Designing a minibinder against a putative SnoaL-like enzyme

Our target is a putative SnoaL-like aldol condensation-catalyzing enzyme from bacteria.

Here is the target sequence: MPPSLEDNKATVLDFYEVGLNQRDFEAASKLIGPRYVQHNPLIADGIEGFRDFLGYLATEFPQLRAEVKSVFADGDYVIGHVHGIRVPGQRGTAIVDIFRLEDGKIVEHWDVMQPIPEDAANQNGMF

And here is the binder we start from: MDPEARELLKELRDLFYAAKEDPGAVPRLVAQARKLMAHPGYREAKGILRIYLIEAAQEFPDSPEIRELLEEVKR

Every structure and every statement about binding that follows is a computed prediction, and none is a measurement.

We begin in the binder's third helix. With I54M, predicted binding weakens. Methionine rests against the target's loop residue L42, just as isoleucine does, but elsewhere the binder's I51 lets go of L42 and its Y52 lets go of the target's T59. The longer, more flexible side chain may shift how the helix sits. We keep the starting sequence as the working design.

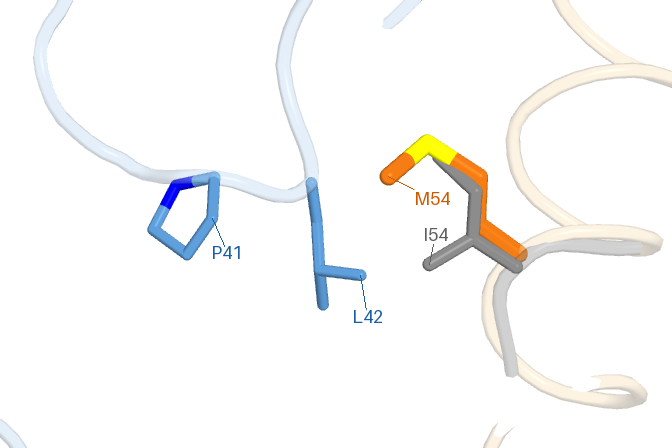
I54M beside the target's P41 and L42, with the old side chain in gray, the new one in orange and the target's residues in blue. In every panel, a dashed line is a polar contact in that particular model; the discussion ignores those that don't recur across predictions.

Now we move one residue along. In the E55M variant, the modelled interaction with the target is preserved. Glutamate hydrogen-bonds to the target's Y56 and lies against it. Methionine gives up that bond, stays against Y56 and also reaches L42. Added nonpolar contact plausibly makes up for the lost bond, and with no clear gain, we keep glutamate.

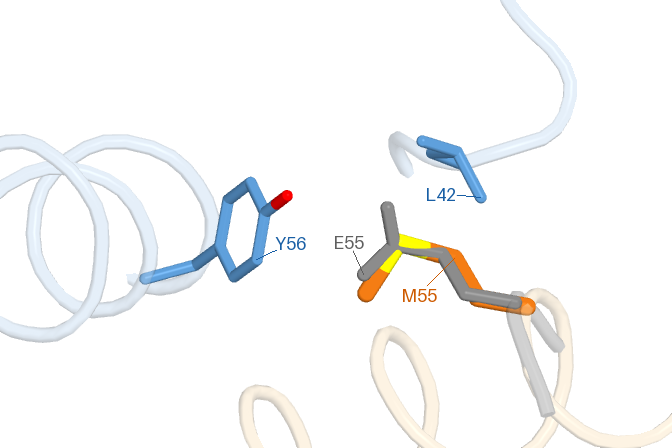
E55M with the target's L42 and Y56.

The next step is in the binder's first helix. The effect of R13T on predicted binding is strongly negative. Arginine donates a hydrogen bond to the backbone of the target's T59 and leans on E60. Threonine is much shorter, and its branched side chain suits a helix poorly. Either could matter, but the variant has no reliable placement on the target, so we cannot tell which.

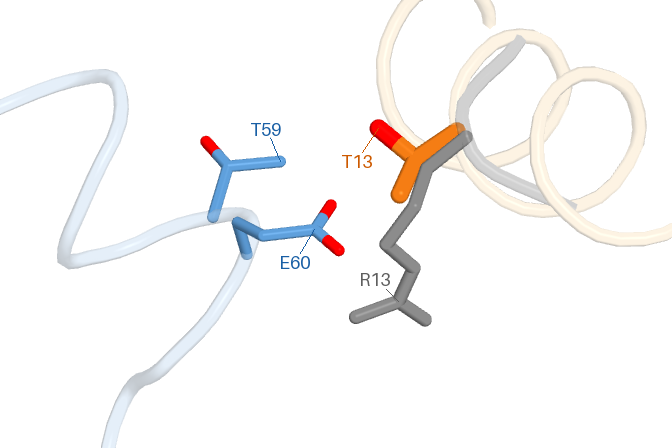
R13T, laid onto the earlier design's pose, near the target's T59 and E60.

For the I54Y variant, the computed strength of binding shrinks sharply. Isoleucine's contact with the target's L42 gives way to a complex that cannot be modelled with confidence. Taken with the methionine result, this suggests that the space beside the loop suits a compact side chain, and that an aromatic ring is harder still to accommodate.

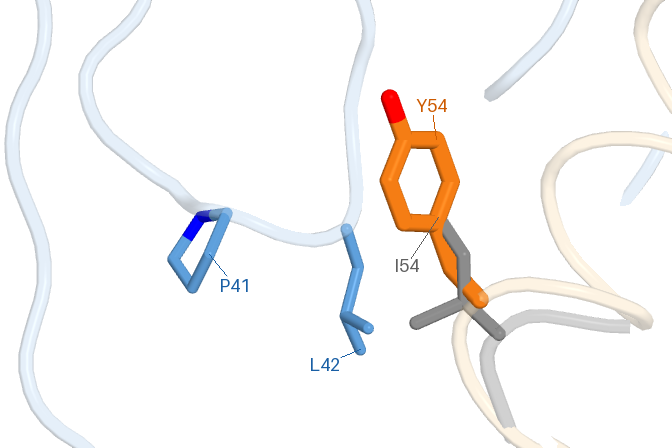
I54Y next to the target's P41 and L42.

Back in the first helix, with Y17L, predicted binding weakens. Tyrosine both touches the target's E60 and hydrogen-bonds to it. Leucine has no polar group to offer a carboxylate, which is a likely reason for the loss, although the variant's position on the target is too uncertain to confirm it.

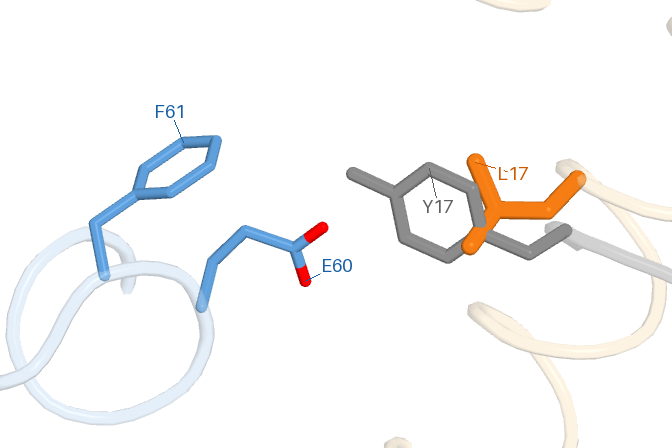
Y17L with the target's E60 and F61.

In the G47N variant, the modelled interaction is greatly weakened. This glycine, in the binder's third helix, only grazes the target's D52, so you might take it for a free position. Yet with asparagine there, no convincing binding arrangement emerges. My reading is that having no side chain lets the binder's helix come close to the target.

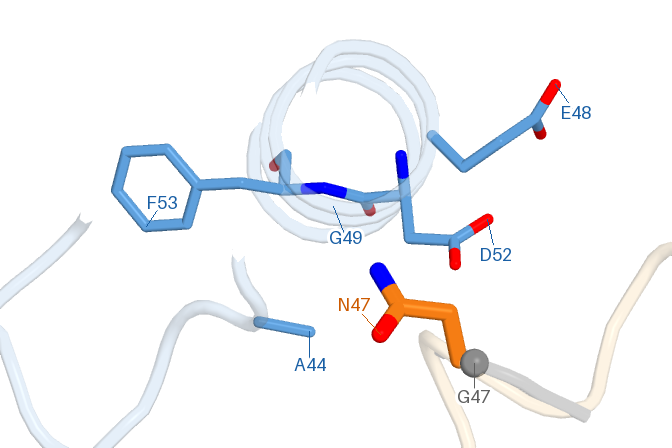
G47N, superimposed on the earlier design's pose, among the target's A44, E48, G49, D52 and F53.

The effect of E55N on predicted binding is neutral. Asparagine retains the hydrogen bond to the target's Y56, while losing glutamate's packing against that residue. So the binder apparently does not need a negative charge here. The working design stays as it is.

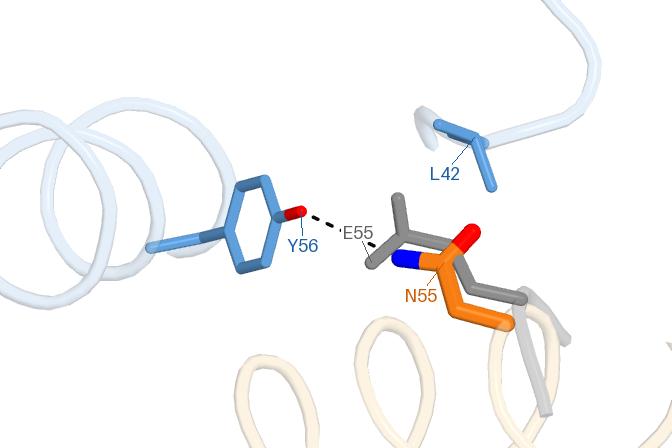
E55N alongside the target's L42 and Y56.

For the I48G variant, the expected strength of binding shrinks dramatically. The binder's I48, in the third helix, lies across D52, G55 and Y56 of a target helix. Since G55 has no side chain, it leaves a shallow hollow that isoleucine can plausibly fill. Glycine offers nothing to fill it with and may also loosen the binder's helix. We get no trustworthy model of this complex.

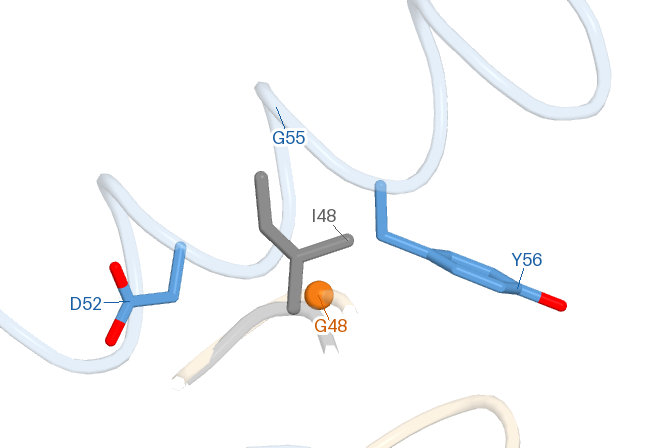
I48G, placed on the earlier design's pose, opposite the target's D52, G55 and Y56.

With I48S, predicted binding weakens a great deal. Serine is small and polar, and the way this variant docks is again unresolved. A hydroxyl seems a poor substitute for the hydrocarbon surface that isoleucine lays over the target's D52, G55 and Y56.

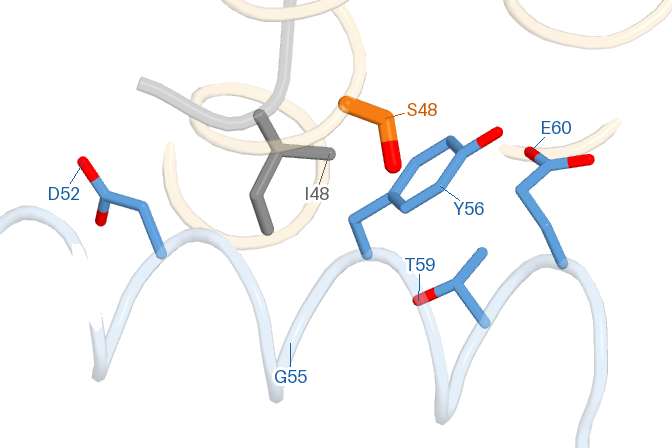
I48S facing the target's D52, G55, Y56, T59 and E60.

One helical turn further on, in the I51L variant, the computed interaction is severely weakened. Isoleucine nestles among the target's L42, F53 and Y56, a hydrophobic patch where loop meets helix. Leucine has the same atoms but branches one carbon further out, and it yields no dependable pose. That suggests shape matters here, beyond being hydrophobic.

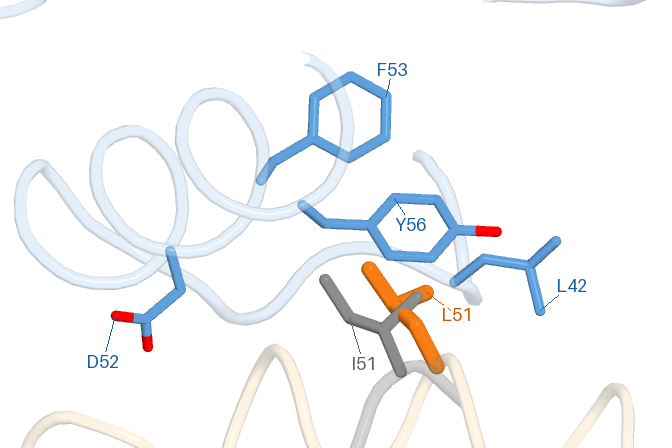
I51L amid the target's L42, D52, F53 and Y56.

We return to the first helix. The effect of Y17R on predicted binding is strongly positive. Where tyrosine hydrogen-bonds to the target's E60 and rests on it, arginine forms a salt bridge with E60 and a hydrogen bond to its backbone. Pairing opposite charges is the likely source of the gain, and it fits the loss with leucine, which can make neither interaction.

The neighbours adjust too. The binder's R13 now also packs against the target's T59, and its E55 trades packing on Y56 for packing on L42. We carry Y17R forward, so this variant becomes the working design.

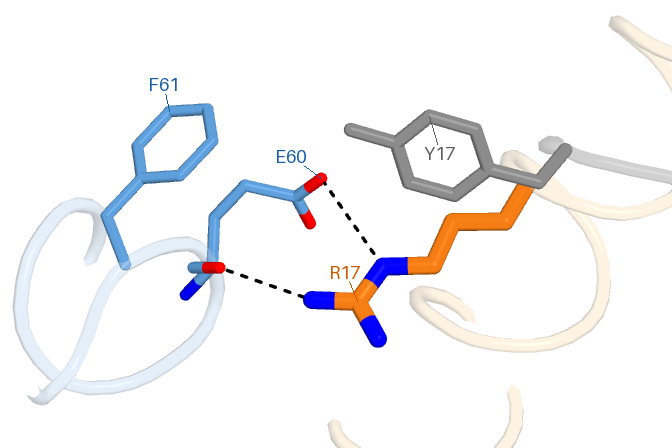
Y17R beside the target's E60 and F61.

For the E55D variant, built on that new design, the predicted strength of binding shrinks. Aspartate keeps the hydrogen bond to the target's Y56 but, being a carbon shorter, no longer touches L42. Asparagine is just as short and was tolerated, though before Y17R. So the cost may come from a charge held close to a nonpolar patch, or from losing a contact that glutamate has only now acquired.

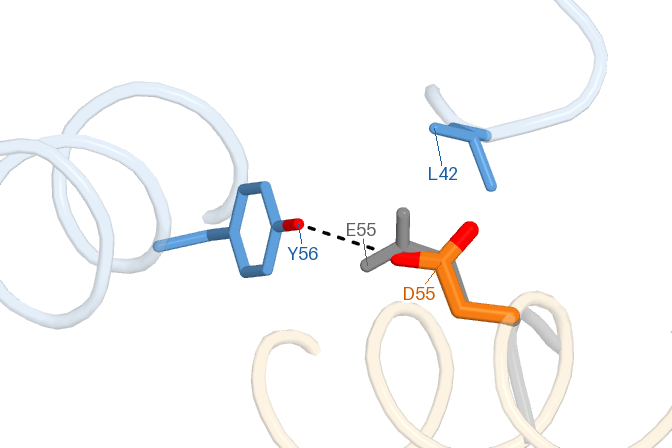
E55D with the target's L42 and Y56.

With I48A, modelled binding weakens markedly. Isoleucine's contacts with the target's D52, G55 and Y56 again give way to an uncertain pose. Alanine is nonpolar and very comfortable in a helix, so the simplest explanation covering glycine, serine and alanine is that all are too small.

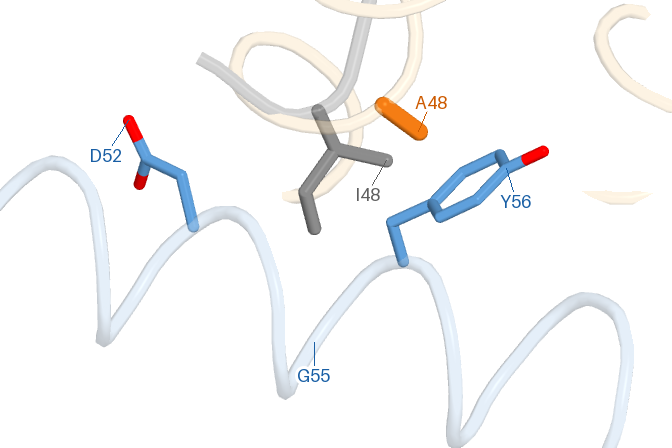
I48A across from the target's D52, G55 and Y56.

In the R13A variant, the predicted interaction is preserved. Alanine merely brushes the target's T59 and E60, so arginine's packing and its hydrogen bond to the T59 backbone are gone. The binder's R17 also loses its bond to the E60 backbone, while keeping the salt bridge.

Why is alanine tolerated when threonine was so costly? The contacts do not settle it. R17 may now secure this end of the interface, or alanine may simply suit the helix better. With nothing gained, we keep R13.

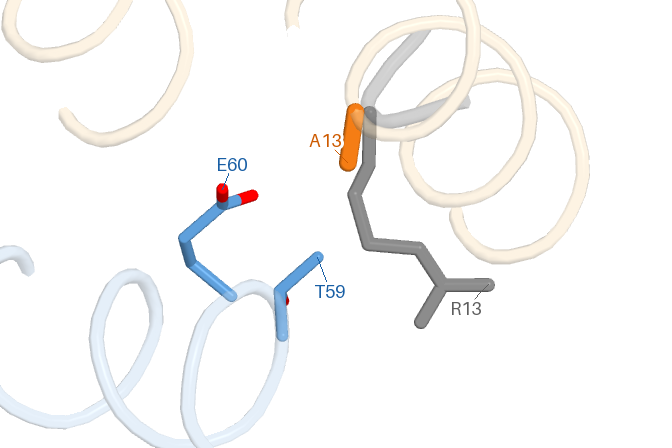
R13A near the target's T59 and E60.

The effect of Y52L on computed binding is heavily negative. The binder's Y52, in the third helix, spreads over the target's Y56, T59 and E60, and hydrogen-bonds to E60. Leucine lacks both the broad ring and the hydroxyl, and the variant finds no well-defined place on the target. Both features probably help, but this swap cannot separate them.

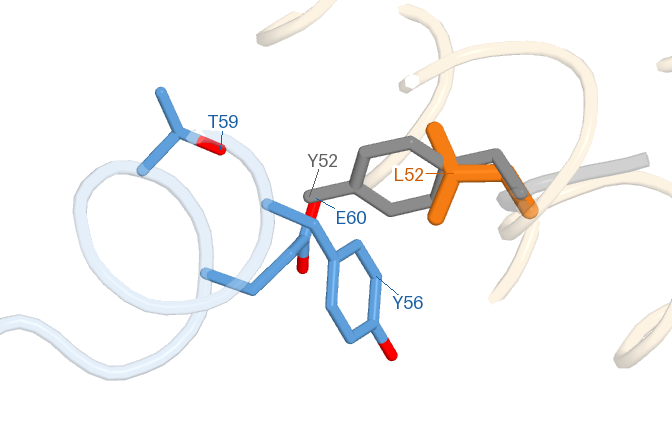
Y52L with the target's Y56, T59 and E60.

For the E55L variant, the predicted strength of binding grows. Glutamate touches the target's L42 and hydrogen-bonds to Y56, whereas leucine gives up the bond and packs against both residues. A nonpolar side chain seems to suit the space between them. Methionine reached the same partners without a gain, perhaps because it is more flexible, or because it was tried before Y17R. Leucine joins the working design.

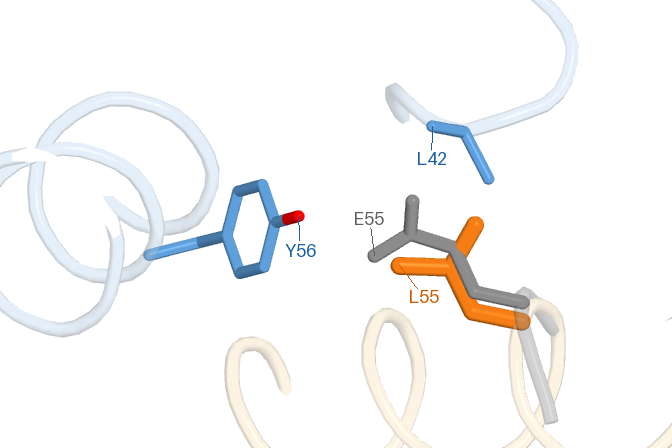
E55L between the target's L42 and Y56.

With I51N, predicted binding weakens steeply. In the current working design, this isoleucine sits against the target's F53 and Y56. Asparagine would bring a polar amide to those aromatic rings, and no credible bound structure results. Together with leucine's outcome, this points to a need for both isoleucine's hydrophobic character and its shape.

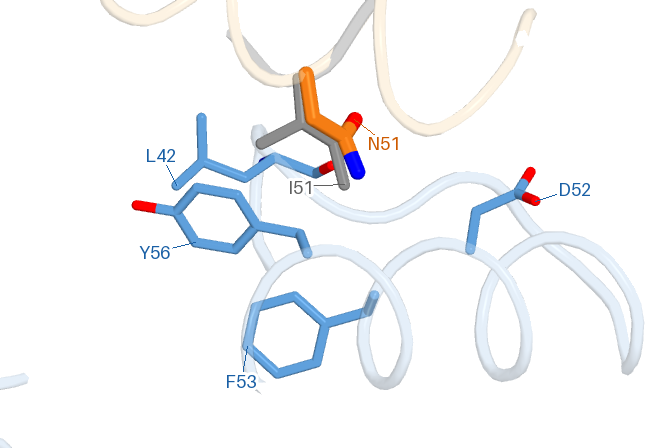
I51N, overlaid on the earlier design's pose, by the target's L42, D52, F53 and Y56.

That brings us to the best design overall. It carries Y17R/E55L, has a confidently modelled interface, and is predicted to bind far better than the one we started from.

Here is its sequence: MDPEARELLKELRDLFRAAKEDPGAVPRLVAQARKLMAHPGYREAKGILRIYLILAAQEFPDSPEIRELLEEVKR

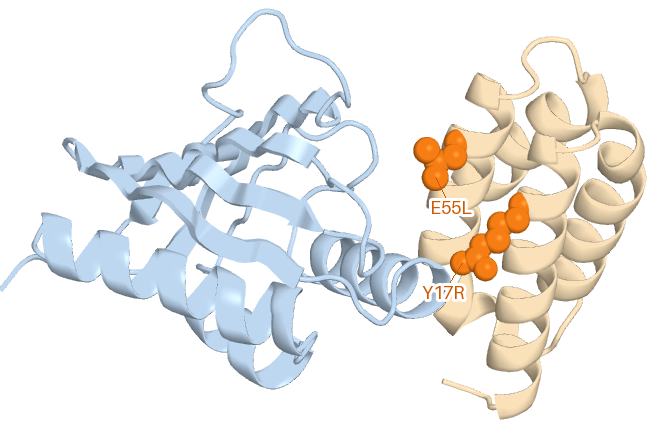
The whole final complex, with the target in pale blue, the binder in pale orange and the side chains that differ from the start as orange spheres.

So what does this target want from a binder? The predictions favor a closely fitted, largely hydrophobic face on the third helix. The binder's I48 supplies bulk over the target's D52, G55 and Y56, and its I51 fits against F53 and Y56. Its Y52 offers a ring to Y56, T59 and E60, with a hydrogen bond to E60. Toward the target's loop, they favor compact nonpolar side chains, with isoleucine at binder position 54 against L42 and leucine at 55 against L42 and Y56.

On the first helix, they favor a long, positively charged side chain at position 17 to pair with the target's E60, the swap that gives the largest predicted gain. The binder's R13 bonds to the target's T59 backbone, but with R17 present, alanine does about as well.

What they disfavor in the binder is a small residue at 48, leucine or asparagine at 51, a longer or bulkier side chain at 54, and aspartate at 55. They also argue against leucine at 17 or 52, where the target's E60 has polar partners, and against threonine at 13, at least alongside Y17. And they favor leaving glycine at 47, where the target appears to leave little room for a side chain.